The target is orotidine 5'-phosphate decarboxylase from bacteria, an enzyme that makes UMP, a building block of RNA. The binder is a nanobody. Everything below, structures and effects alike, is a plausible but untested prediction from a structural model.

Target sequence: MHKVTQKLLQIMQQKKTNLAVSADLRTAQQILHLAKTVADDICVLKLHVDIIEDFSTDFINELKALSKEKQFLLFEDRKFADIGNTVKLQFSKGIYKIADWADIINAHAIAGEGCIKGLQQGISKEVGLLLIAEMSTKDHLFTKEYIAKVVELAVKNQDFVMGFIAQSEVTDGNFLNLTPGVKLHSDNDNLSQKYVSIAQAIDNGTDVIIVGRGIYQAEDIKATAATYREAAWEKYLTSERYNKYFT

Starting nanobody: QVQLQESGGGLVQPGGSLRLSCSASGSLADLDVVGWYRQALGKQRELVANISTLGYTNYIDSVKGRFTISRDNAKNMVYLQMNSLKPEDTAVYFCNAVKGGPRGRLAAIHYWGQGTQVTVSS

Predicted complex (target, then binder):
Amino acid sequence: MHKVTQKLLQIMQQKKTNLAVSADLRTAQQILHLAKTVADDICVLKLHVDIIEDFSTDFINELKALSKEKQFLLFEDRKFADIGNTVKLQFSKGIYKIADWADIINAHAIAGEGCIKGLQQGISKEVGLLLIAEMSTKDHLFTKEYIAKVVELAVKNQDFVMGFIAQSEVTDGNFLNLTPGVKLHSDNDNLSQKYVSIAQAIDNGTDVIIVGRGIYQAEDIKATAATYREAAWEKYLTSERYNKYFT
Amino acid sequence: QVQLQESGGGLVQPGGSLRLSCSASGSLADLDVVGWYRQALGKQRELVANISTLGYTNYIDSVKGRFTISRDNAKNMVYLQMNSLKPEDTAVYFCNAVKGGPRGRLAAIHYWGQGTQVTVSS
């Protein structure tokens, strides 16, 4: 079991949460405010650094300090998808220096094992990799054959790959499943993203739900985050996956 | 330590109903999840249904719509209402409870009853 997985499971049990919040916001101040507001209810905060207009060393250091104080992990949703040397540089260099602060990153496996190995060469702290096995978008191009190959790569690289971004359980191995596109009430809007209920996500094999607009656009962000956390955690307690990791 | 005792098993014809009960020696409110497993002759024990402290439930597909789990914290009782019983529901039914590990440790503890026989036969 990957060390980041062990830390995440400990956070989940200690805080009774399997909620990740997507901080898809444009400024450092907005992200820090959101993080402080939901800190007690989350196990992971997910970022897209390339959306942040005023990224700075001070911002990320303050966010790191909050994550240590409030016990949640930082997940950079960069979706690395290039050849090994390029992803190594994208991960470890440039203005974001993601390797210095992220606990979790993800990648599309489409470029093959070289992408995974390139990211691994960029590590400067303990980091877990999620492979994208399924997406929550309508009309995605994933096939069962592609997903099977993603699982093979994960097993072959389990010293670095901690789990998947997926909509369902893709293997019975010791890999975590993190699921985006989850809402408290599924209300089929016309956006490109399909939404599933919390209960459906957990029943399909999700360990951690990822929620964005359903929380950060809510009238009462703190109360809404607490509601998502309770529903997700309580449903997870009834799941075979909870039994697998916590019993 | 939590001790669990099942009751309510028996012989019933196909299409019939039974209600299983499980009493707990400690407070059910201190348990994260309580539920029912079953084991048919020559088969592995399988989850049937469980319920969290706040009332969230899970059922295996083969019993959805026919079985209902409930809990009564004041009486320290867990119930499994089994309707429209089929011969494949024949098994020993075990009450199960799960208590989270102390101080955030991963190792939650399972407690098991001794089981009660349910036989669905014409």

Residues are numbered sequentially along each chain shown. The starting nanobody sits on a mostly helical surface, formed by target residues near the N-terminus (Leu9 to Gln13) and near the C-terminus (Glu230 to Thr247). In CDR1, Asp32 and Val33 pack on the target's Leu237. In CDR2, Asn50 and Asn58 hydrogen-bond to the backbone of Thr238, Ser52 hydrogen-bonds to Glu234, and Leu54 and Tyr56 cover the helix around Glu234. In CDR3, Leu106 lies against target residues Leu9, Gln10 and Phe246, while Ala108 pairs backbone to backbone with Phe246. This design is the first template.

## Trial 1: Val98→Arg

Val98, in CDR3, only grazes the target's Tyr242 and Thr247. What happens when a long, positively charged side chain replaces it?

Result: The edit is expected to enhance affinity, and it joins the template. Arg98 hydrogen-bonds to Asn243 and to the backbone of Leu237, and packs on Tyr242. Ala108 loses its packing on Thr247. Arginine's reach and polarity probably suit this spot, which valine could not exploit.

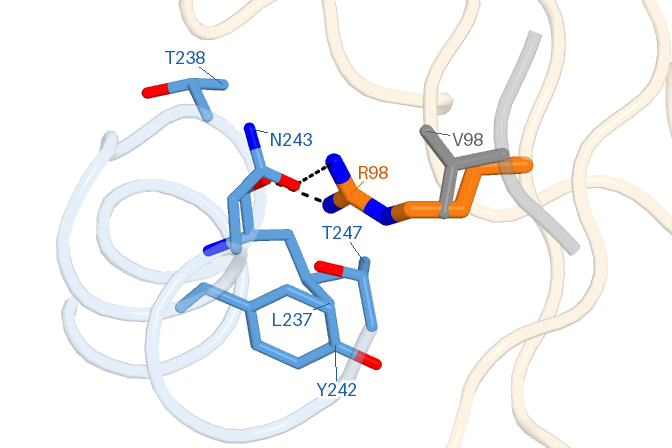
Val98→Arg with target residues Leu237, Thr238, Tyr242, Asn243 and Thr247; the old side chain is gray, the new one orange and the target blue. In every panel, a dashed line is a polar contact in that particular model; the text follows the consensus of the predictions, so the two can differ.

## Trial 2: Asn50→Met

Asn50, in CDR2, packs on the target's Thr238 and hydrogen-bonds to its backbone. Can a greasy side chain of similar length do the job?

Result: Computed binding goes down, so the template keeps Asn50. Met50 still packs on Thr238 but has no hydrogen bond there, and the binder's Val33 loses its contact with Leu237. The likely cost is the missing polar group, which methionine cannot replace.

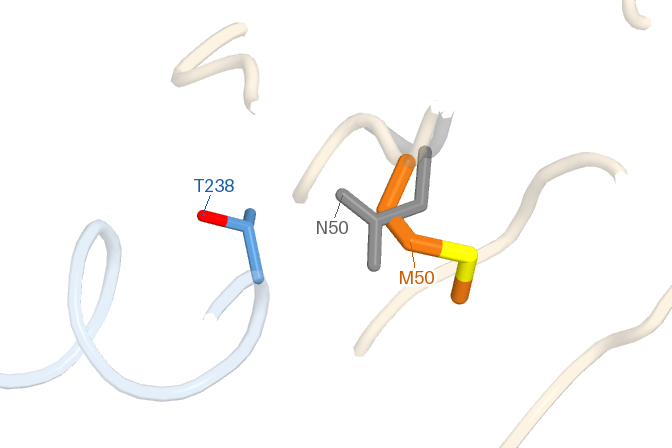
Asn50→Met beside the target's Thr238.

## Trial 3: Tyr56→Glu

Tyr56, in CDR2, spreads over target residues Ala231, Glu234 and Lys235. Could an acid work here, perhaps by pairing with the lysine?

Result: The edit is expected to reduce affinity severely, and the template stays unchanged. The model no longer settles on a dependable placement for the binder, so there are no new contacts to interpret. A plausible reason is that glutamate gives up the broad aromatic surface of tyrosine.

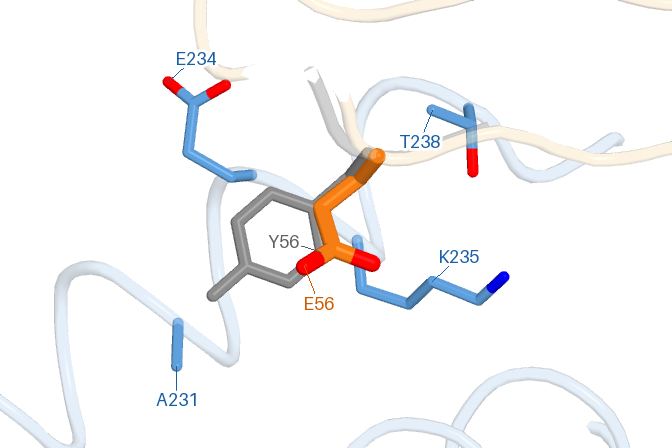
Tyr56→Glu with target residues Ala231, Glu234, Lys235 and Thr238.

## Trial 4: Asn58→Gln

Asn58, also in CDR2, packs on Thr238 of the target and hydrogen-bonds to its backbone. Does the same chemistry on a longer side chain fit as well?

Result: Predicted affinity falls, and Asn58 stays in the template. Gln58 keeps both contacts, but its neighbors shift. Asn50 loses its hold on Thr238 and Tyr37 its hydrogen bond to the target's Asn243. Asp32 gains a salt bridge with the target's Lys16, and the backbone of Thr53 a hydrogen bond to Glu234. The extra length probably disturbs the surrounding fit.

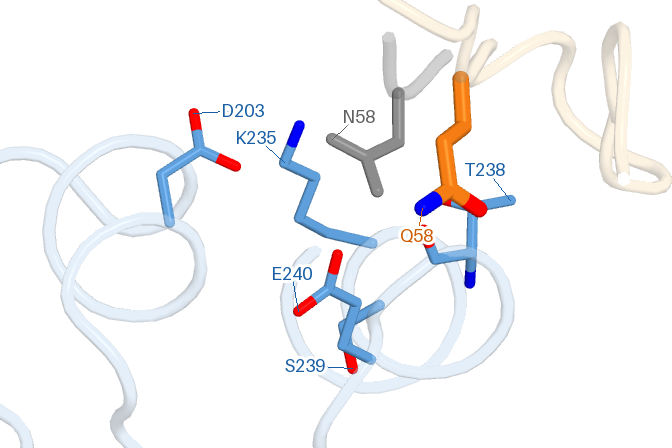
Asn58→Gln with target residues Asp203, Lys235, Thr238, Ser239 and Glu240.

## Trial 5: Thr57→Ala

Thr57, in CDR2, hydrogen-bonds to the target's Lys235 through its backbone. If the backbone makes the contact, is the side chain dispensable?

Result: Apparently not. Computed binding goes down, and the template retains Thr57. Ala57 preserves the backbone hydrogen bond, while Tyr37 loses its hydrogen bond to the target's Asn243. That loss may contribute, but the contacts do not show how position 57 causes it.

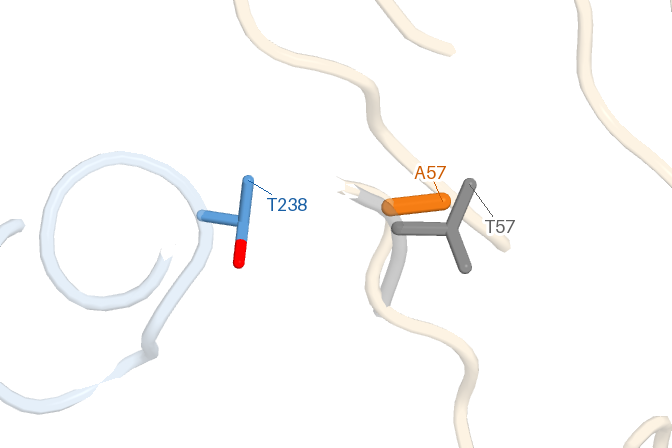
Thr57→Ala near the target's Thr238.

## Trial 6: Ser52→Asn

Ser52, in CDR2, hydrogen-bonds to the target's Glu234. Would a larger polar side chain hold on equally well?

Result: The edit is expected to reduce affinity by a wide margin, so Ser52 remains. The whole binder is modelled in a different position, where Asn52 packs on the target's Ile221 and hydrogen-bonds to the backbone of Tyr216 and Ala218. Asparagine's greater size may be incompatible with the original arrangement.

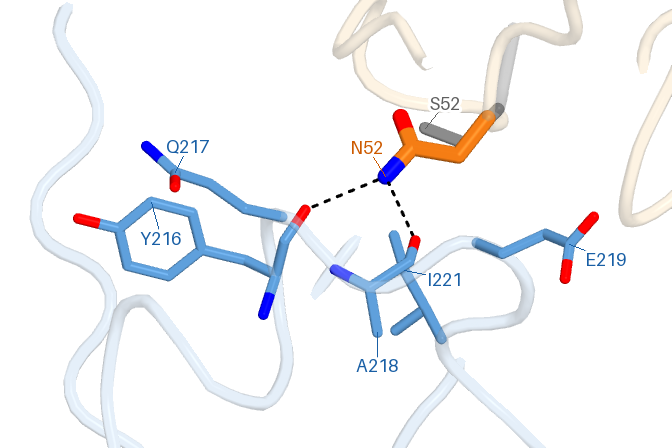
Ser52→Asn, with the old binder laid onto the new pose, and target residues Tyr216, Gln217, Ala218, Glu219 and Ile221.

## Trial 7: Ala107→Leu

Ala107, in CDR3, lies at the edge of contact with the target's Phe246 and Thr247. Is there room for a bigger hydrophobic side chain?

Result: Computed binding goes up, and Leu107 enters the template beside Arg98. The leucine packs on both Phe246 and Thr247. Its larger nonpolar surface likely makes better use of the neighboring phenylalanine.

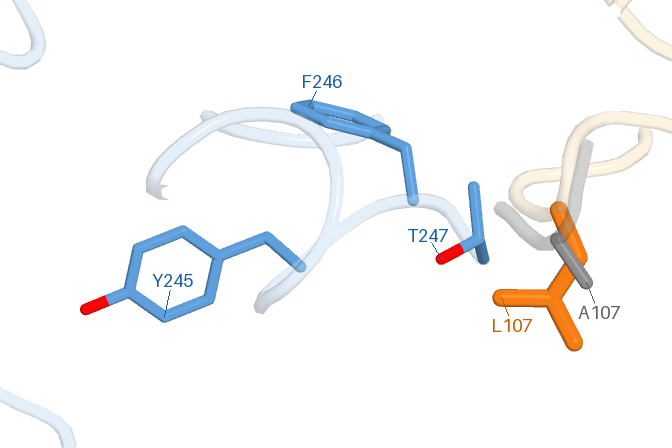
Ala107→Leu with target residues Tyr245, Phe246 and Thr247.

## Trial 8: Tyr56→Asp

Tyr56 still covers Ala231, Glu234 and Lys235 of the target. Does an acid shorter than glutamate fare any differently?

Result: No. A large loss of affinity is predicted, the binder again has no reliable placement, and the template keeps Tyr56. As with glutamate, the missing aromatic surface is a reasonable suspect.

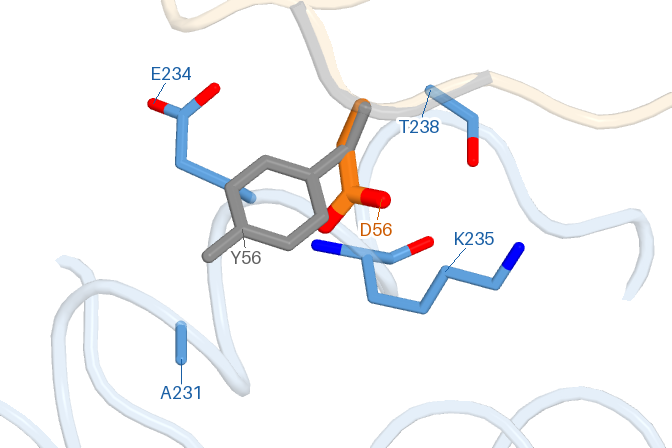
Tyr56→Asp with target residues Ala231, Glu234, Lys235 and Thr238.

## Trial 9: Leu106→Ile

Leu106, in CDR3, packs on the target's Leu9, Gln10 and Phe246, and its backbone hydrogen-bonds to Gln13. Does the shape of this hydrophobic side chain matter?

Result: Predicted affinity is essentially unchanged, and the template keeps Leu106. Ile106 retains the backbone hydrogen bond but not the packing. The contacts do not explain why that loss costs so little.

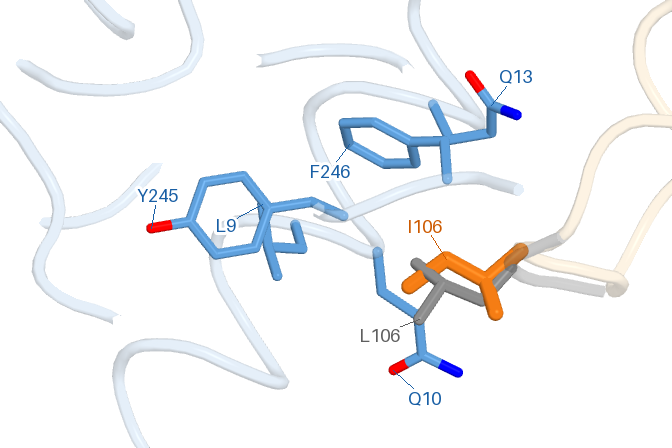
Leu106→Ile with target residues Leu9, Gln10, Gln13, Tyr245 and Phe246.

## Trial 10: Asn58→Lys

Back at Asn58, which packs on Thr238 and bonds to its backbone: can a positive charge stand in for the amide?

Result: The edit is expected to leave affinity about where it was, and Asn58 stays. Lys58 still packs on Thr238 and forms a salt bridge with the target's Asp203, in place of the old hydrogen bond. One interaction seems to offset the other.

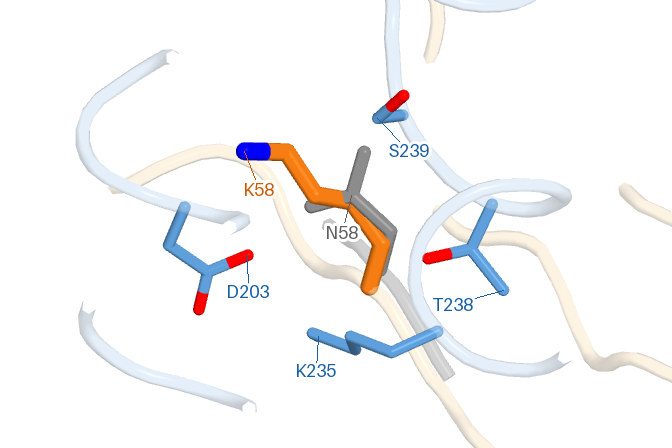
Asn58→Lys with target residues Asp203, Lys235, Thr238 and Ser239.

## Trial 11: Arg105→His

Arg105, in CDR3, has only marginal contact with the target's Gln13. Does this side chain matter?

Result: Computed binding holds steady, and the template keeps Arg105. His105 is just as marginal beside Gln13, which fits a position contributing little through its side chain.

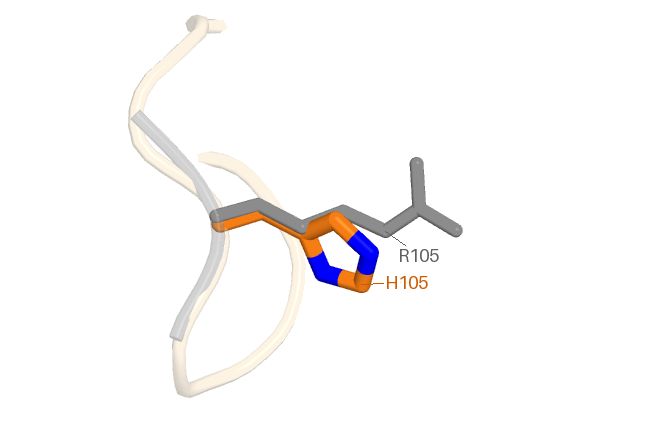
Arg105→His, with no target residue close enough to be drawn.

## Trial 12: Thr53→Arg

Thr53, in CDR2, sits at the fringe of the interface, near the target's Glu234. What does a positive charge do there?

Result: The edit is expected to enhance affinity, and Arg53 is carried forward. Yet the modelled contact with Glu234 is as slight as before, so contacts alone do not account for the gain. Attraction between opposite charges may help.

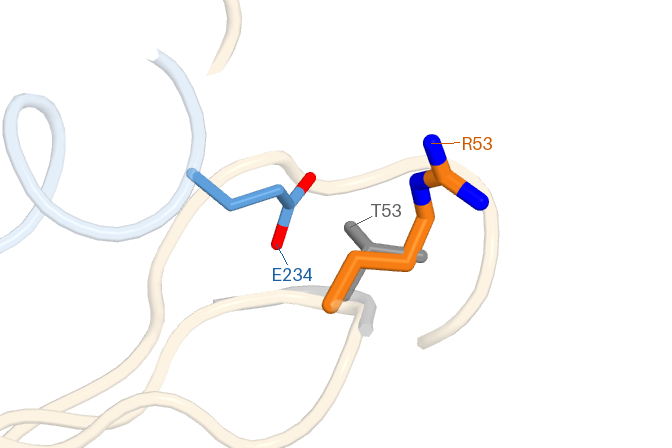
Thr53→Arg near the target's Glu234.

## Trial 13: Ala108→Tyr

Ala108, in CDR3, pairs backbone to backbone with the target's Phe246. Could a large aromatic side chain add to that?

Result: Predicted affinity drops sharply, and Ala108 stays. On paper Tyr108 gains: it packs on and hydrogen-bonds to the target's Tyr242 and keeps the backbone pairing. Leu106 exchanges Leu9 for Gln13. These contacts do not explain the drop; crowding by the bulky ring is one possibility.

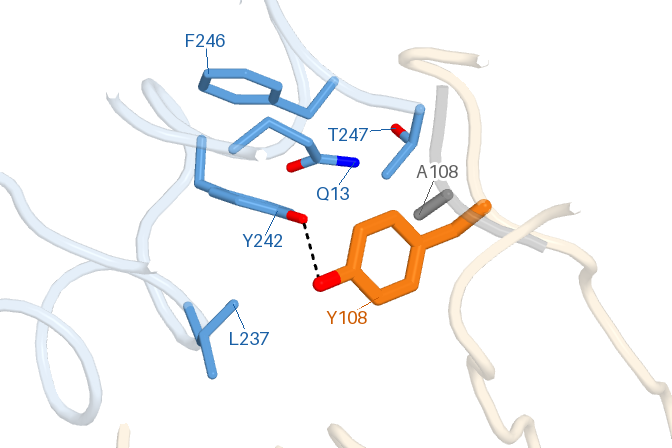
Ala108→Tyr with target residues Gln13, Leu237, Tyr242, Phe246 and Thr247.

## Trial 14: Gly101→Pro

Gly101, in CDR3, just brushes the target's Gln13. What if the most flexible residue becomes a rigid one?

Result: Computed binding goes up, and Pro101 joins the template. It packs on Gln13. Elsewhere in the binder, Leu47 now packs on the target's Glu240, Arg98 on Thr247, and Leu106 on Gln13 instead of Leu9. Proline's added surface and stiffness may both favor this arrangement.

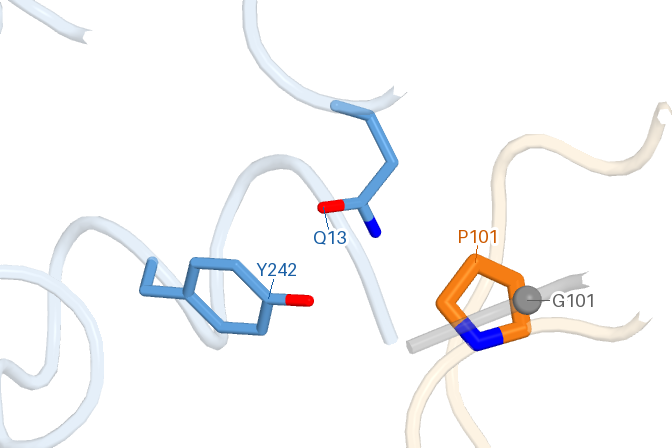
Gly101→Pro with target residues Gln13 and Tyr242.

## Trial 15: Leu107→Ser

Leu107 packs on the target's Phe246 and Thr247. Would a small polar side chain serve here?

Result: The edit is expected to reduce affinity, and the template keeps Leu107. Ser107 scarcely meets either target residue, which suggests that it offers too little nonpolar surface.

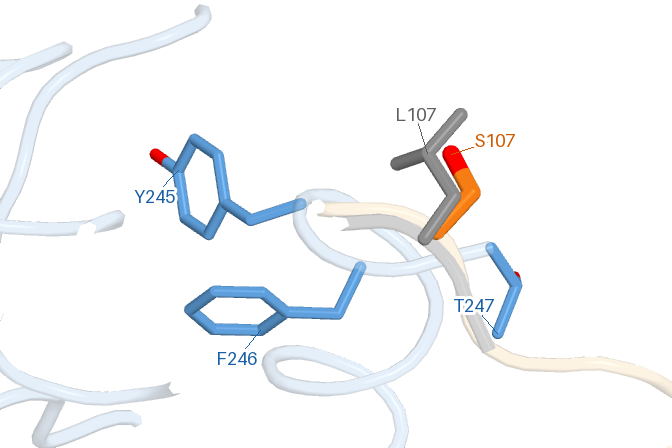
Leu107→Ser with target residues Tyr245, Phe246 and Thr247.

## The final design

The best design carries Arg53, Arg98, Pro101 and Leu107, and its predicted affinity is far above that of the starting nanobody.

Final nanobody: QVQLQESGGGLVQPGGSLRLSCSASGSLADLDVVGWYRQALGKQRELVANISRLGYTNYIDSVKGRFTISRDNAKNMVYLQMNSLKPEDTAVYFCNARKGPPRGRLLAIHYWGQGTQVTVSS

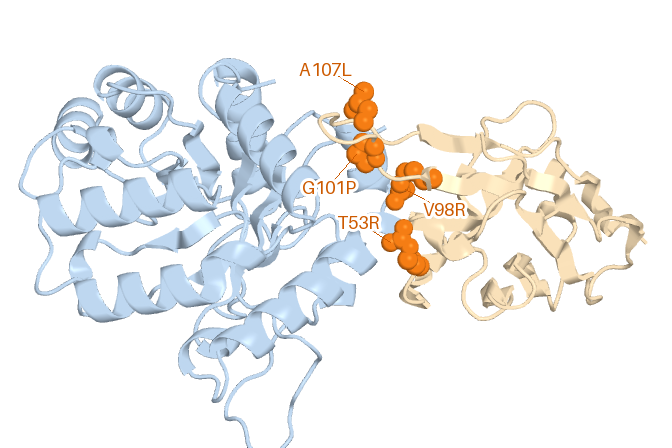
The whole final complex, with the target in pale blue, the binder in pale orange and the side chains that differ from the start as orange spheres.

## What this target wants from a binder

The predictions favor a CDR2 that keeps its polar and aromatic anchors on the target's Glu230 to Thr238 stretch. Position 50 needs a side chain that can hydrogen-bond to the backbone of Thr238, and position 52 favors small serine over asparagine. Position 56 favors tyrosine; avoid acids there. Position 58 accepts asparagine or lysine, but not glutamine. Threonine is preferred at 57 and arginine at 53, though the contacts explain neither fully.

In CDR3, the predictions favor arginine at 98 to reach Leu237, Tyr242 and Asn243, proline at 101 against Gln13, and leucine at 107 against Phe246 and Thr247. Alanine and serine both do less at 107. Keep 108 small: tyrosine is strongly disfavored despite its extra contacts. Positions 105 and 106 tolerated the single swap tried at each, so they look like less pressing places to seek gains.